Reshaping a Minibinder for a Brassica Pectinesterase Inhibitor Domain

A proline set within a helix marks this site on the target, a pectinesterase inhibitor domain-containing protein from Brassica cretica. Around it lie hydrophobic side chains and several lysines. All structures and changes in binding described here come from computation, not experiment.

Target sequence: MDKKASHGIELPLRDCIKLYTDGKDYLNQALKNVKSSNYRNASVHLSAALDAPTTCETGFKETIHKKSPVAKVNKALFQKILIPLAFSNMM

Starting binder, 66 residues: MLTKKQILLILTLMFVFYPEMPDSEIKKYLKIIKKQFKNEKEIEKFFEKNLPPELVKFAKEILKEV

This is the structural model for those sequences.
Amino acid sequence: MDKKASHGIELPLRDCIKLYTDGKDYLNQALKNVKSSNYRNASVHLSAALDAPTTCETGFKETIHKKSPVAKVNKALFQKILIPLAFSNMM
Amino acid sequence: MLTKKQILLILTLMFVFYPEMPDSEIKKYLKIIKKQFKNEKEIEKFFEKNLPPELVKFAKEILKEV
Repeated sequence: MDKKASHGIELPLRDCIKLYTDGKDYLNQALKNVKSSNYRNASVHLSAALDAPTTCETGFKETIHKKSPVAKVNKALFQKILIPLAFSNMM
Repeated sequence: MLTKKQILLILTLMFVFYPEMPDSEIKKYLKIIKKQFKNEKEIEKFFEKNLPPELVKFAKEILKEV
């Protein structure tokens, strides 16, 4: 498979872009929740945002049966979201 | 006046958004956080006690922007 194998990853990569867009929307909602002291809803939206990196990685595994080219980004994003989620759950 | 947990929640949320800076209202929260401590040494002690090392570096950097 050559560099033109971009046809093989185009669909899962486009799916990840949609997932990140939705995830960013959930993160913005969590920020609004924190501004209004609505920590329960902040936790709900932060939990929903975790779907972006996890579903993105699953889509690549199902399509090319390998780690995605964005696996480090997905792992970092997942770990980053867990921290504010933990704080919001303790409130 | 923000509580300890509120300060930490706001900073860790901003770390998720980084390098995108949130709106001007979030900058107001950063200024409030900065004012709640006597000086930069007290802020640094608070961060080092309560945040993972990589977030301590981020928190110091973001507070310099305000």

Each round edits the incumbent, the best design so far, and is judged against it.

1. Problem: Binder T12 rests on target I83, P84 and F87, binder V16 on target L27, K80, I81 and P84, and binder Y29 on target K35. Do T12E, V16G and Y29I together help or harm predicted binding? Solution: They harm it greatly, and no reliable pose emerges. A buried charge or a helix-loosening glycine could be responsible, but the edits are not separated.

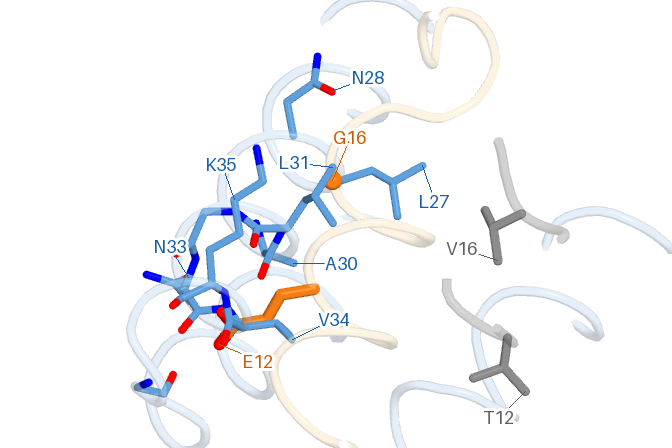
T12E and V16G overlaid on the earlier pose near target L27, L31 and V34, with old side chains gray, new ones orange and target residues blue. Here and below, any dashes link polar atoms that lie close in one sampled model; only those that persist from model to model count as bonds in the text.

2. Problem: Binder E25, in helix 2, forms a salt bridge with target K35, while binder K45, in helix 3, has no steady partner. Does the E25D, K45E variant retain, exceed or fall short of the incumbent's predicted binding? Solution: It falls short. Its placement is uncertain, so contacts cannot explain the loss.

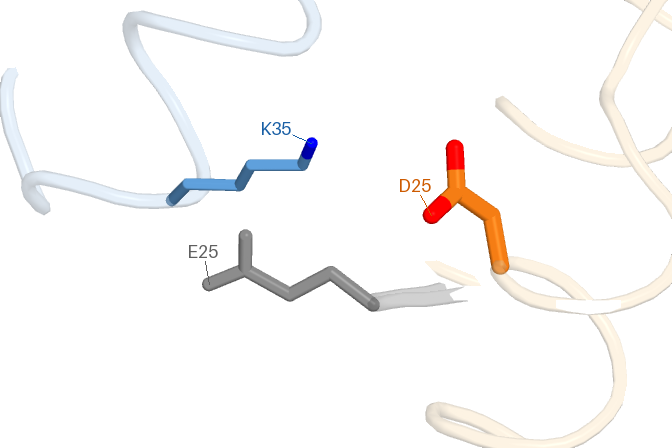
E25D overlaid on the earlier pose beside target K35.

3. Problem: Binder L13 lies against target L31, V34 and P84, binder F15 meets target K80, and binder I26 grazes target L31. Is modelled binding preserved, improved or reduced following L13F, F15M and I26L? Solution: Sharply reduced, with no dependable pose. Phenylalanine may crowd position 13, though either other edit could contribute.

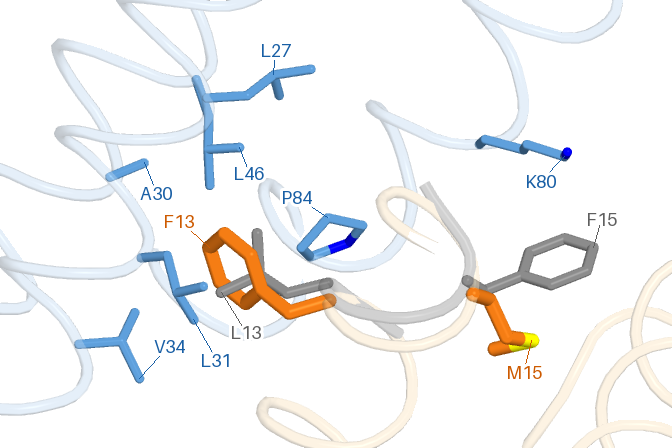
L13F and F15M with target L31, V34, K80 and P84.

4. Problem: Consider L55V in binder helix 4, where the leucine presses on target I83. Does it raise, lower or preserve predicted binding? Solution: It raises it, and L55V is carried forward. V55 only brushes target I83, while binder L51 gains contact with target F87. The shorter side chain may let the neighbouring loop settle against the target.

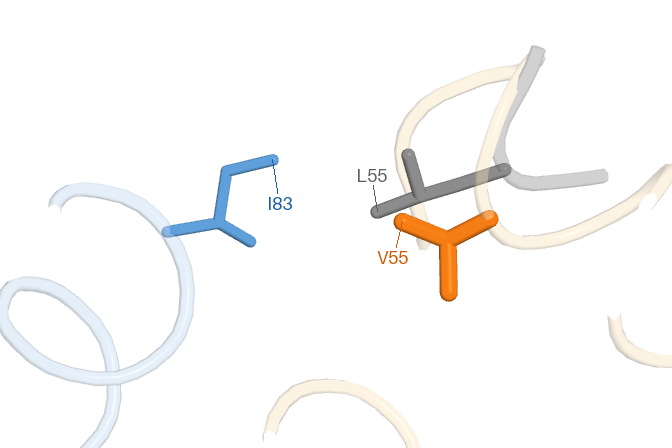
L55V beside target I83.

5. Problem: Binder L13 and V16, in helix 1, share target P84 and between them cover target L27, L31, V34, K80 and I81. Do L13W and V16W help or harm expected binding? Solution: They harm it badly, leaving no trustworthy pose. Two tryptophans are probably too bulky for a surface that fits leucine and valine, hydrophobic though they are.

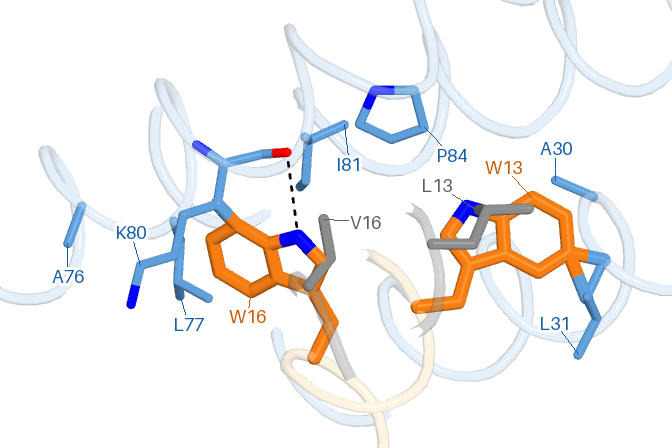
L13W and V16W among target L31, K80, I81 and P84.

6. Problem: Binder T12 sits on target I83, P84 and F87, binder E25 now only skims target K35, and binder A59, in helix 4, has no steady contact. Does the T12S, E25D, A59G variant retain, exceed or fall short of the incumbent's computed binding? Solution: It exceeds it, and all three edits stay. S12 keeps the same partners, D25 forms a salt bridge with target K35, and G59 stays out of the interface. The bridge may help, but E25D also appears in the losing pair of round 2, so no edit can take sole credit.

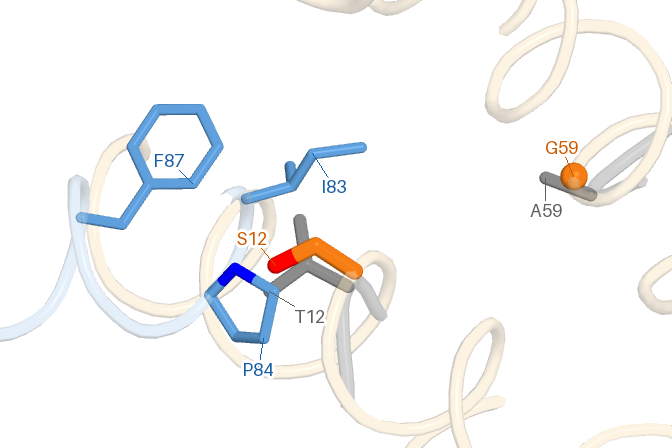
T12S and A59G with target I83, P84 and F87.

7. Problem: Binder loop residues M21 and D23 make no lasting contact with the target. Is predicted binding preserved, improved or reduced following M21P and D23E? Solution: Improved, and both join the incumbent. P21 still has no partner, but E23 forms a salt bridge with target K35. Glutamate's longer reach and proline's stiffening of the loop are both plausible causes.

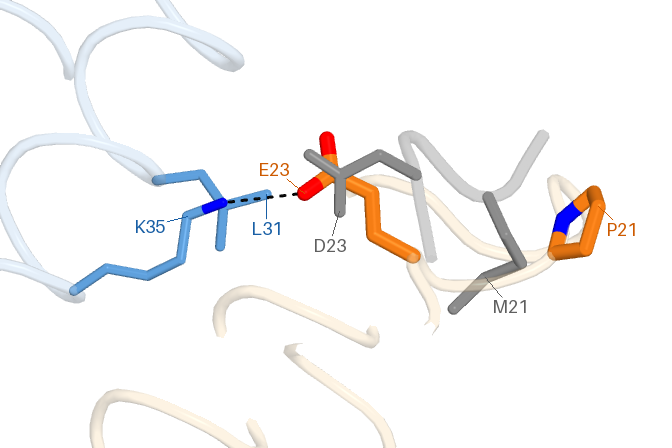
M21P and D23E with target L31 and K35.

8. Problem: Consider V55L, which restores the binder's original leucine where valine lightly touches target I83. Does it raise, lower or preserve modelled binding? Solution: It lowers it greatly, so valine stays. L55 lies against target L82 and I83, but binder P52 loses its hold on I83. As round 4 suggests, leucine may make its own contacts at the expense of the nearby loop.

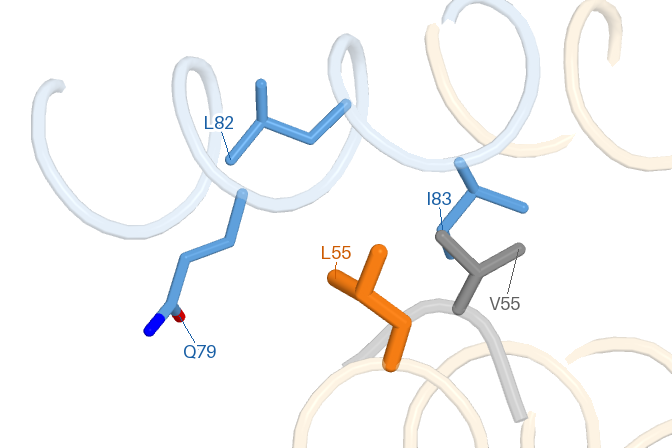
V55L near target Q79, L82 and I83, with the old binder overlaid on the new pose.

9. Problem: Binder L9 nestles among target V34, Y39, P84, F87, S88 and M91. Binder I26 meets target L31 and K35, and binder Y29 shares that lysine. Do L9Q, I26D and Y29E help or harm predicted binding? Solution: They harm it severely, and the pose is unresolved. Polar replacements probably sacrifice hydrophobic packing that extra acids near a lysine cannot repay.

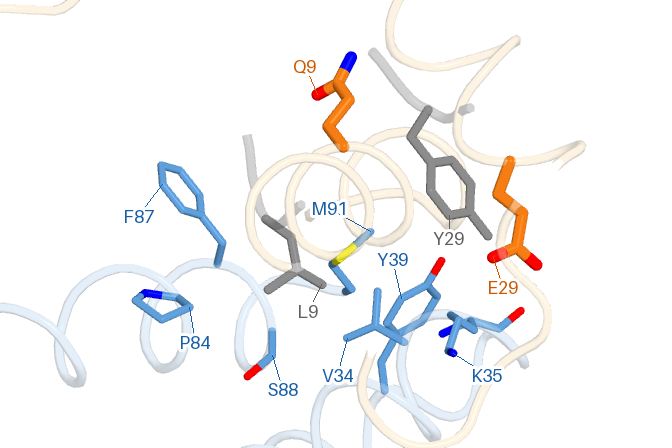
L9Q and Y29E overlaid on the earlier pose near target V34, K35, Y39 and F87.

10. Problem: Binder F15, in helix 1, leans on target K80. Does the F15A variant retain, exceed or fall short of the incumbent's expected binding? Solution: It falls far short. A15 hardly reaches the lysine. This lone edit shows that the ring matters, probably because it covers the lysine's hydrocarbon stem, and perhaps because it supports the binder's fold.

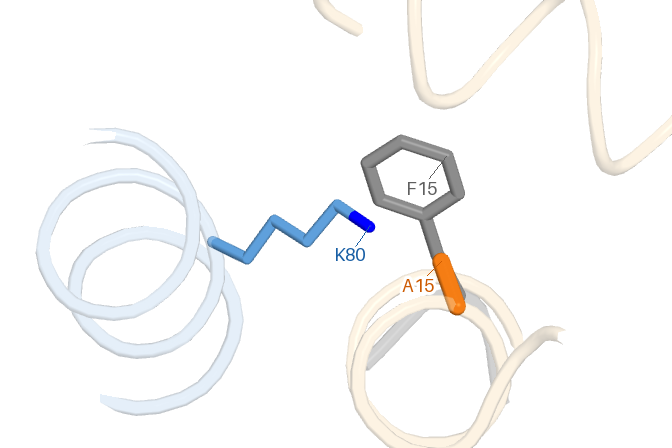
F15A beside target K80.

11. Problem: In helix 1, binder I10 grazes target V34, and binder F17 covers target L27, N28 and L31. Is computed binding preserved, improved or reduced following I10T and F17T? Solution: Greatly reduced. T10 skims target L31 and V34, and T17 only brushes target L27, although binder L13 gains target A30. Losing the ring's cover over the leucines is a likely cause, but I10T may share the blame.

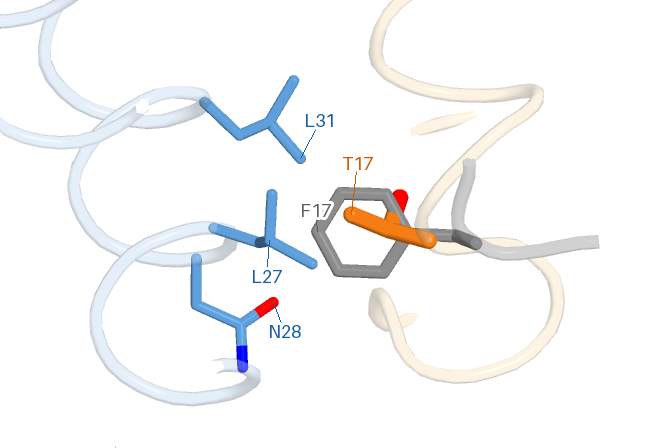
F17T with target L27, N28 and L31.

12. Problem: Consider I10L, F17R and Y18N. Binder I10 and Y18 lightly touch target V34 and K80 respectively, and binder F17 rests on target L27, N28 and L31. Do the edits raise, lower or preserve predicted binding? Solution: They lower it steeply, with no credible pose. Arginine's charge may suit the leucine patch poorly, though its effect is not isolated.

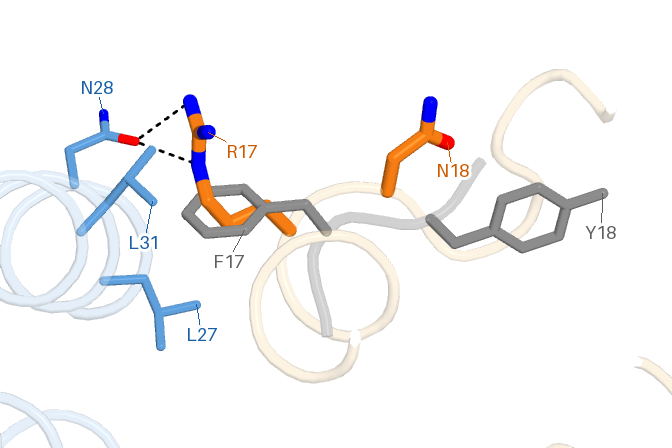
F17R and Y18N with target L27, N28 and L31.

13. Problem: Binder F17 spans target L27, N28 and L31, and binder D25 pairs with target K35. Do F17Q and D25K help or harm modelled binding? Solution: They harm it greatly. Q17 keeps only target L27, and K25 has no steady partner. Binder Q6 loses target M91, while binder L13 and V55 gain target A30 and I83 respectively. Thinner hydrophobic cover and a positive charge near target K35 could both contribute.

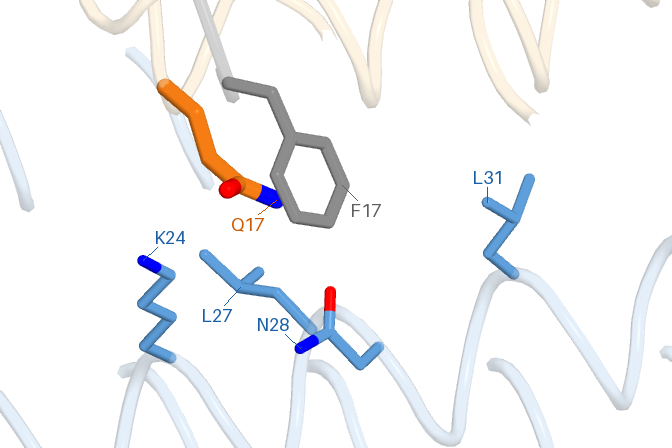
F17Q with target K24, L27, N28 and L31.

14. Problem: Binder I10 makes only glancing contact with target V34. Does the I10V variant retain, exceed or fall short of the incumbent's predicted binding? Solution: It falls short. V10 touches the same residue just as lightly, so the contacts do not explain the drop.

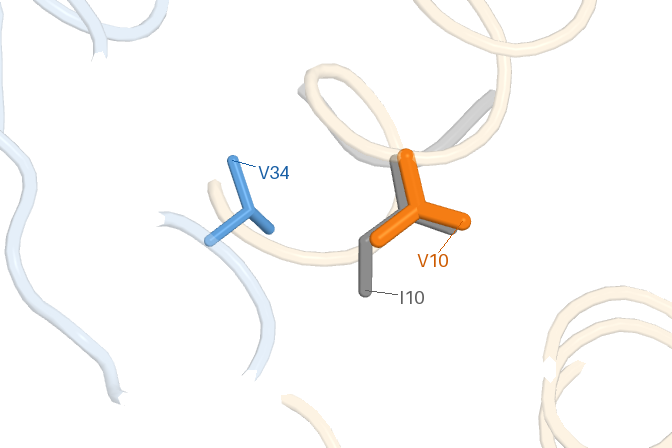
I10V beside target V34.

15. Problem: Binder F15 lies on target K80, and binder loop residue L51 on target F87. Is expected binding preserved, improved or reduced following F15M and L51R? Solution: Much reduced, and the pose shifts. M15 merely grazes target K80 and I83, while R51 hydrogen-bonds to target S47 and forms a salt bridge with target D51. Binder P21, I26 and Y29 gain target K80, Q79 and I83 respectively, but binder D25 loses its bridge to target K35 and binder P52 leaves target I83. The new contacts apparently cannot replace the original fit.

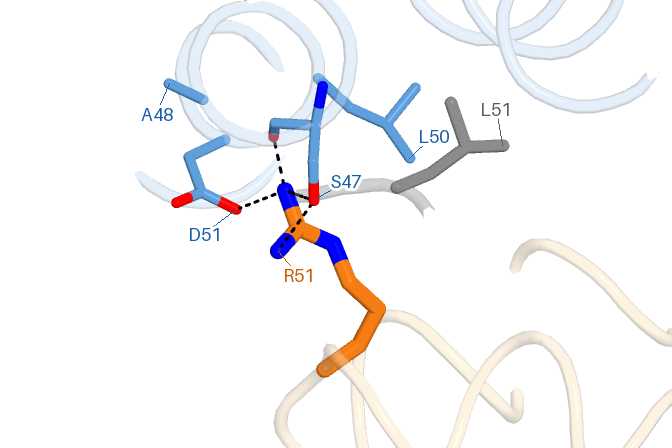
L51R near target S47 and D51, with the old binder overlaid on the new pose.

16. Problem: Consider Q6N, L9A and V16K. Binder Q6 hydrogen-bonds to target Y39 and touches target M91, binder L9 fills the patch around target V34, P84 and F87, and binder V16 meets target L27, K80, I81 and P84. Do the edits raise, lower or preserve predicted binding? Solution: They lower it drastically, and no clear pose results. Alanine probably leaves a cavity, while lysine brings charge into a largely hydrophobic spot beside target K80.

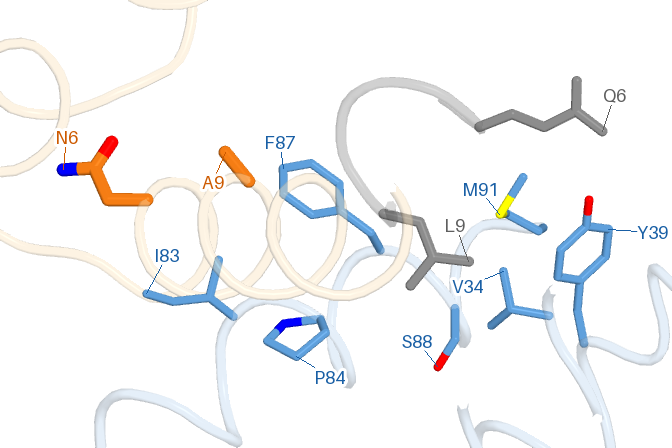
Q6N and L9A overlaid on the earlier pose near target V34, Y39, F87 and M91.

The best design is the incumbent from round 7, carrying T12S, M21P, D23E, E25D, L55V and A59G. Its predicted binding is far better than the starting binder's, and its interface is modelled with confidence.

Final binder: MLTKKQILLILSLMFVFYPEPPESDIKKYLKIIKKQFKNEKEIEKFFEKNLPPEVVKFGKEILKEV

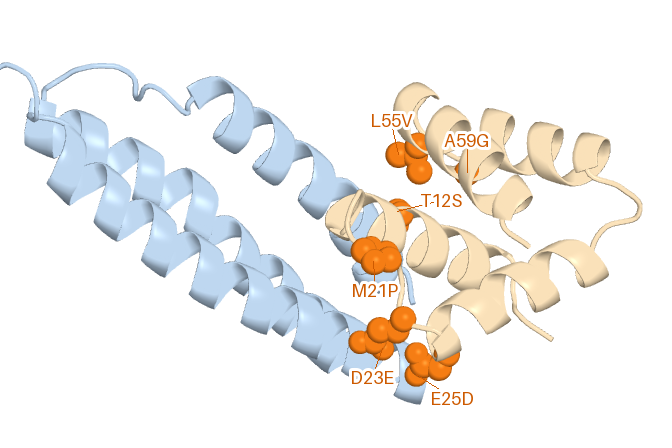
The final complex, with the target pale blue, the binder pale orange and side chains that differ from the start as orange spheres.

The predictions favor a binder whose first helix lays a closely fitted hydrophobic face around target P84. That means aliphatic side chains at binder L9, L13 and V16, a small one at position 12, and rings at F15 and F17, the first against target K80 and the second over target L27 and L31. Of these positions, only 15 is tested alone. At binder position 10, isoleucine is preferred to valine.

Around this core, the favored design pairs binder E23 and D25 with target K35. It also keeps binder E20 with target K24 and binder Q6 with target Y39, though none of these polar links is tested separately. Valine is favored over leucine at binder position 55, apparently leaving binder L51 and P52 room to reach target F87 and I83. The predictions argue against combinations that put charge, much greater bulk or cavities into the hydrophobic face, remove its rings, or turn an acid beside target K35 into a base.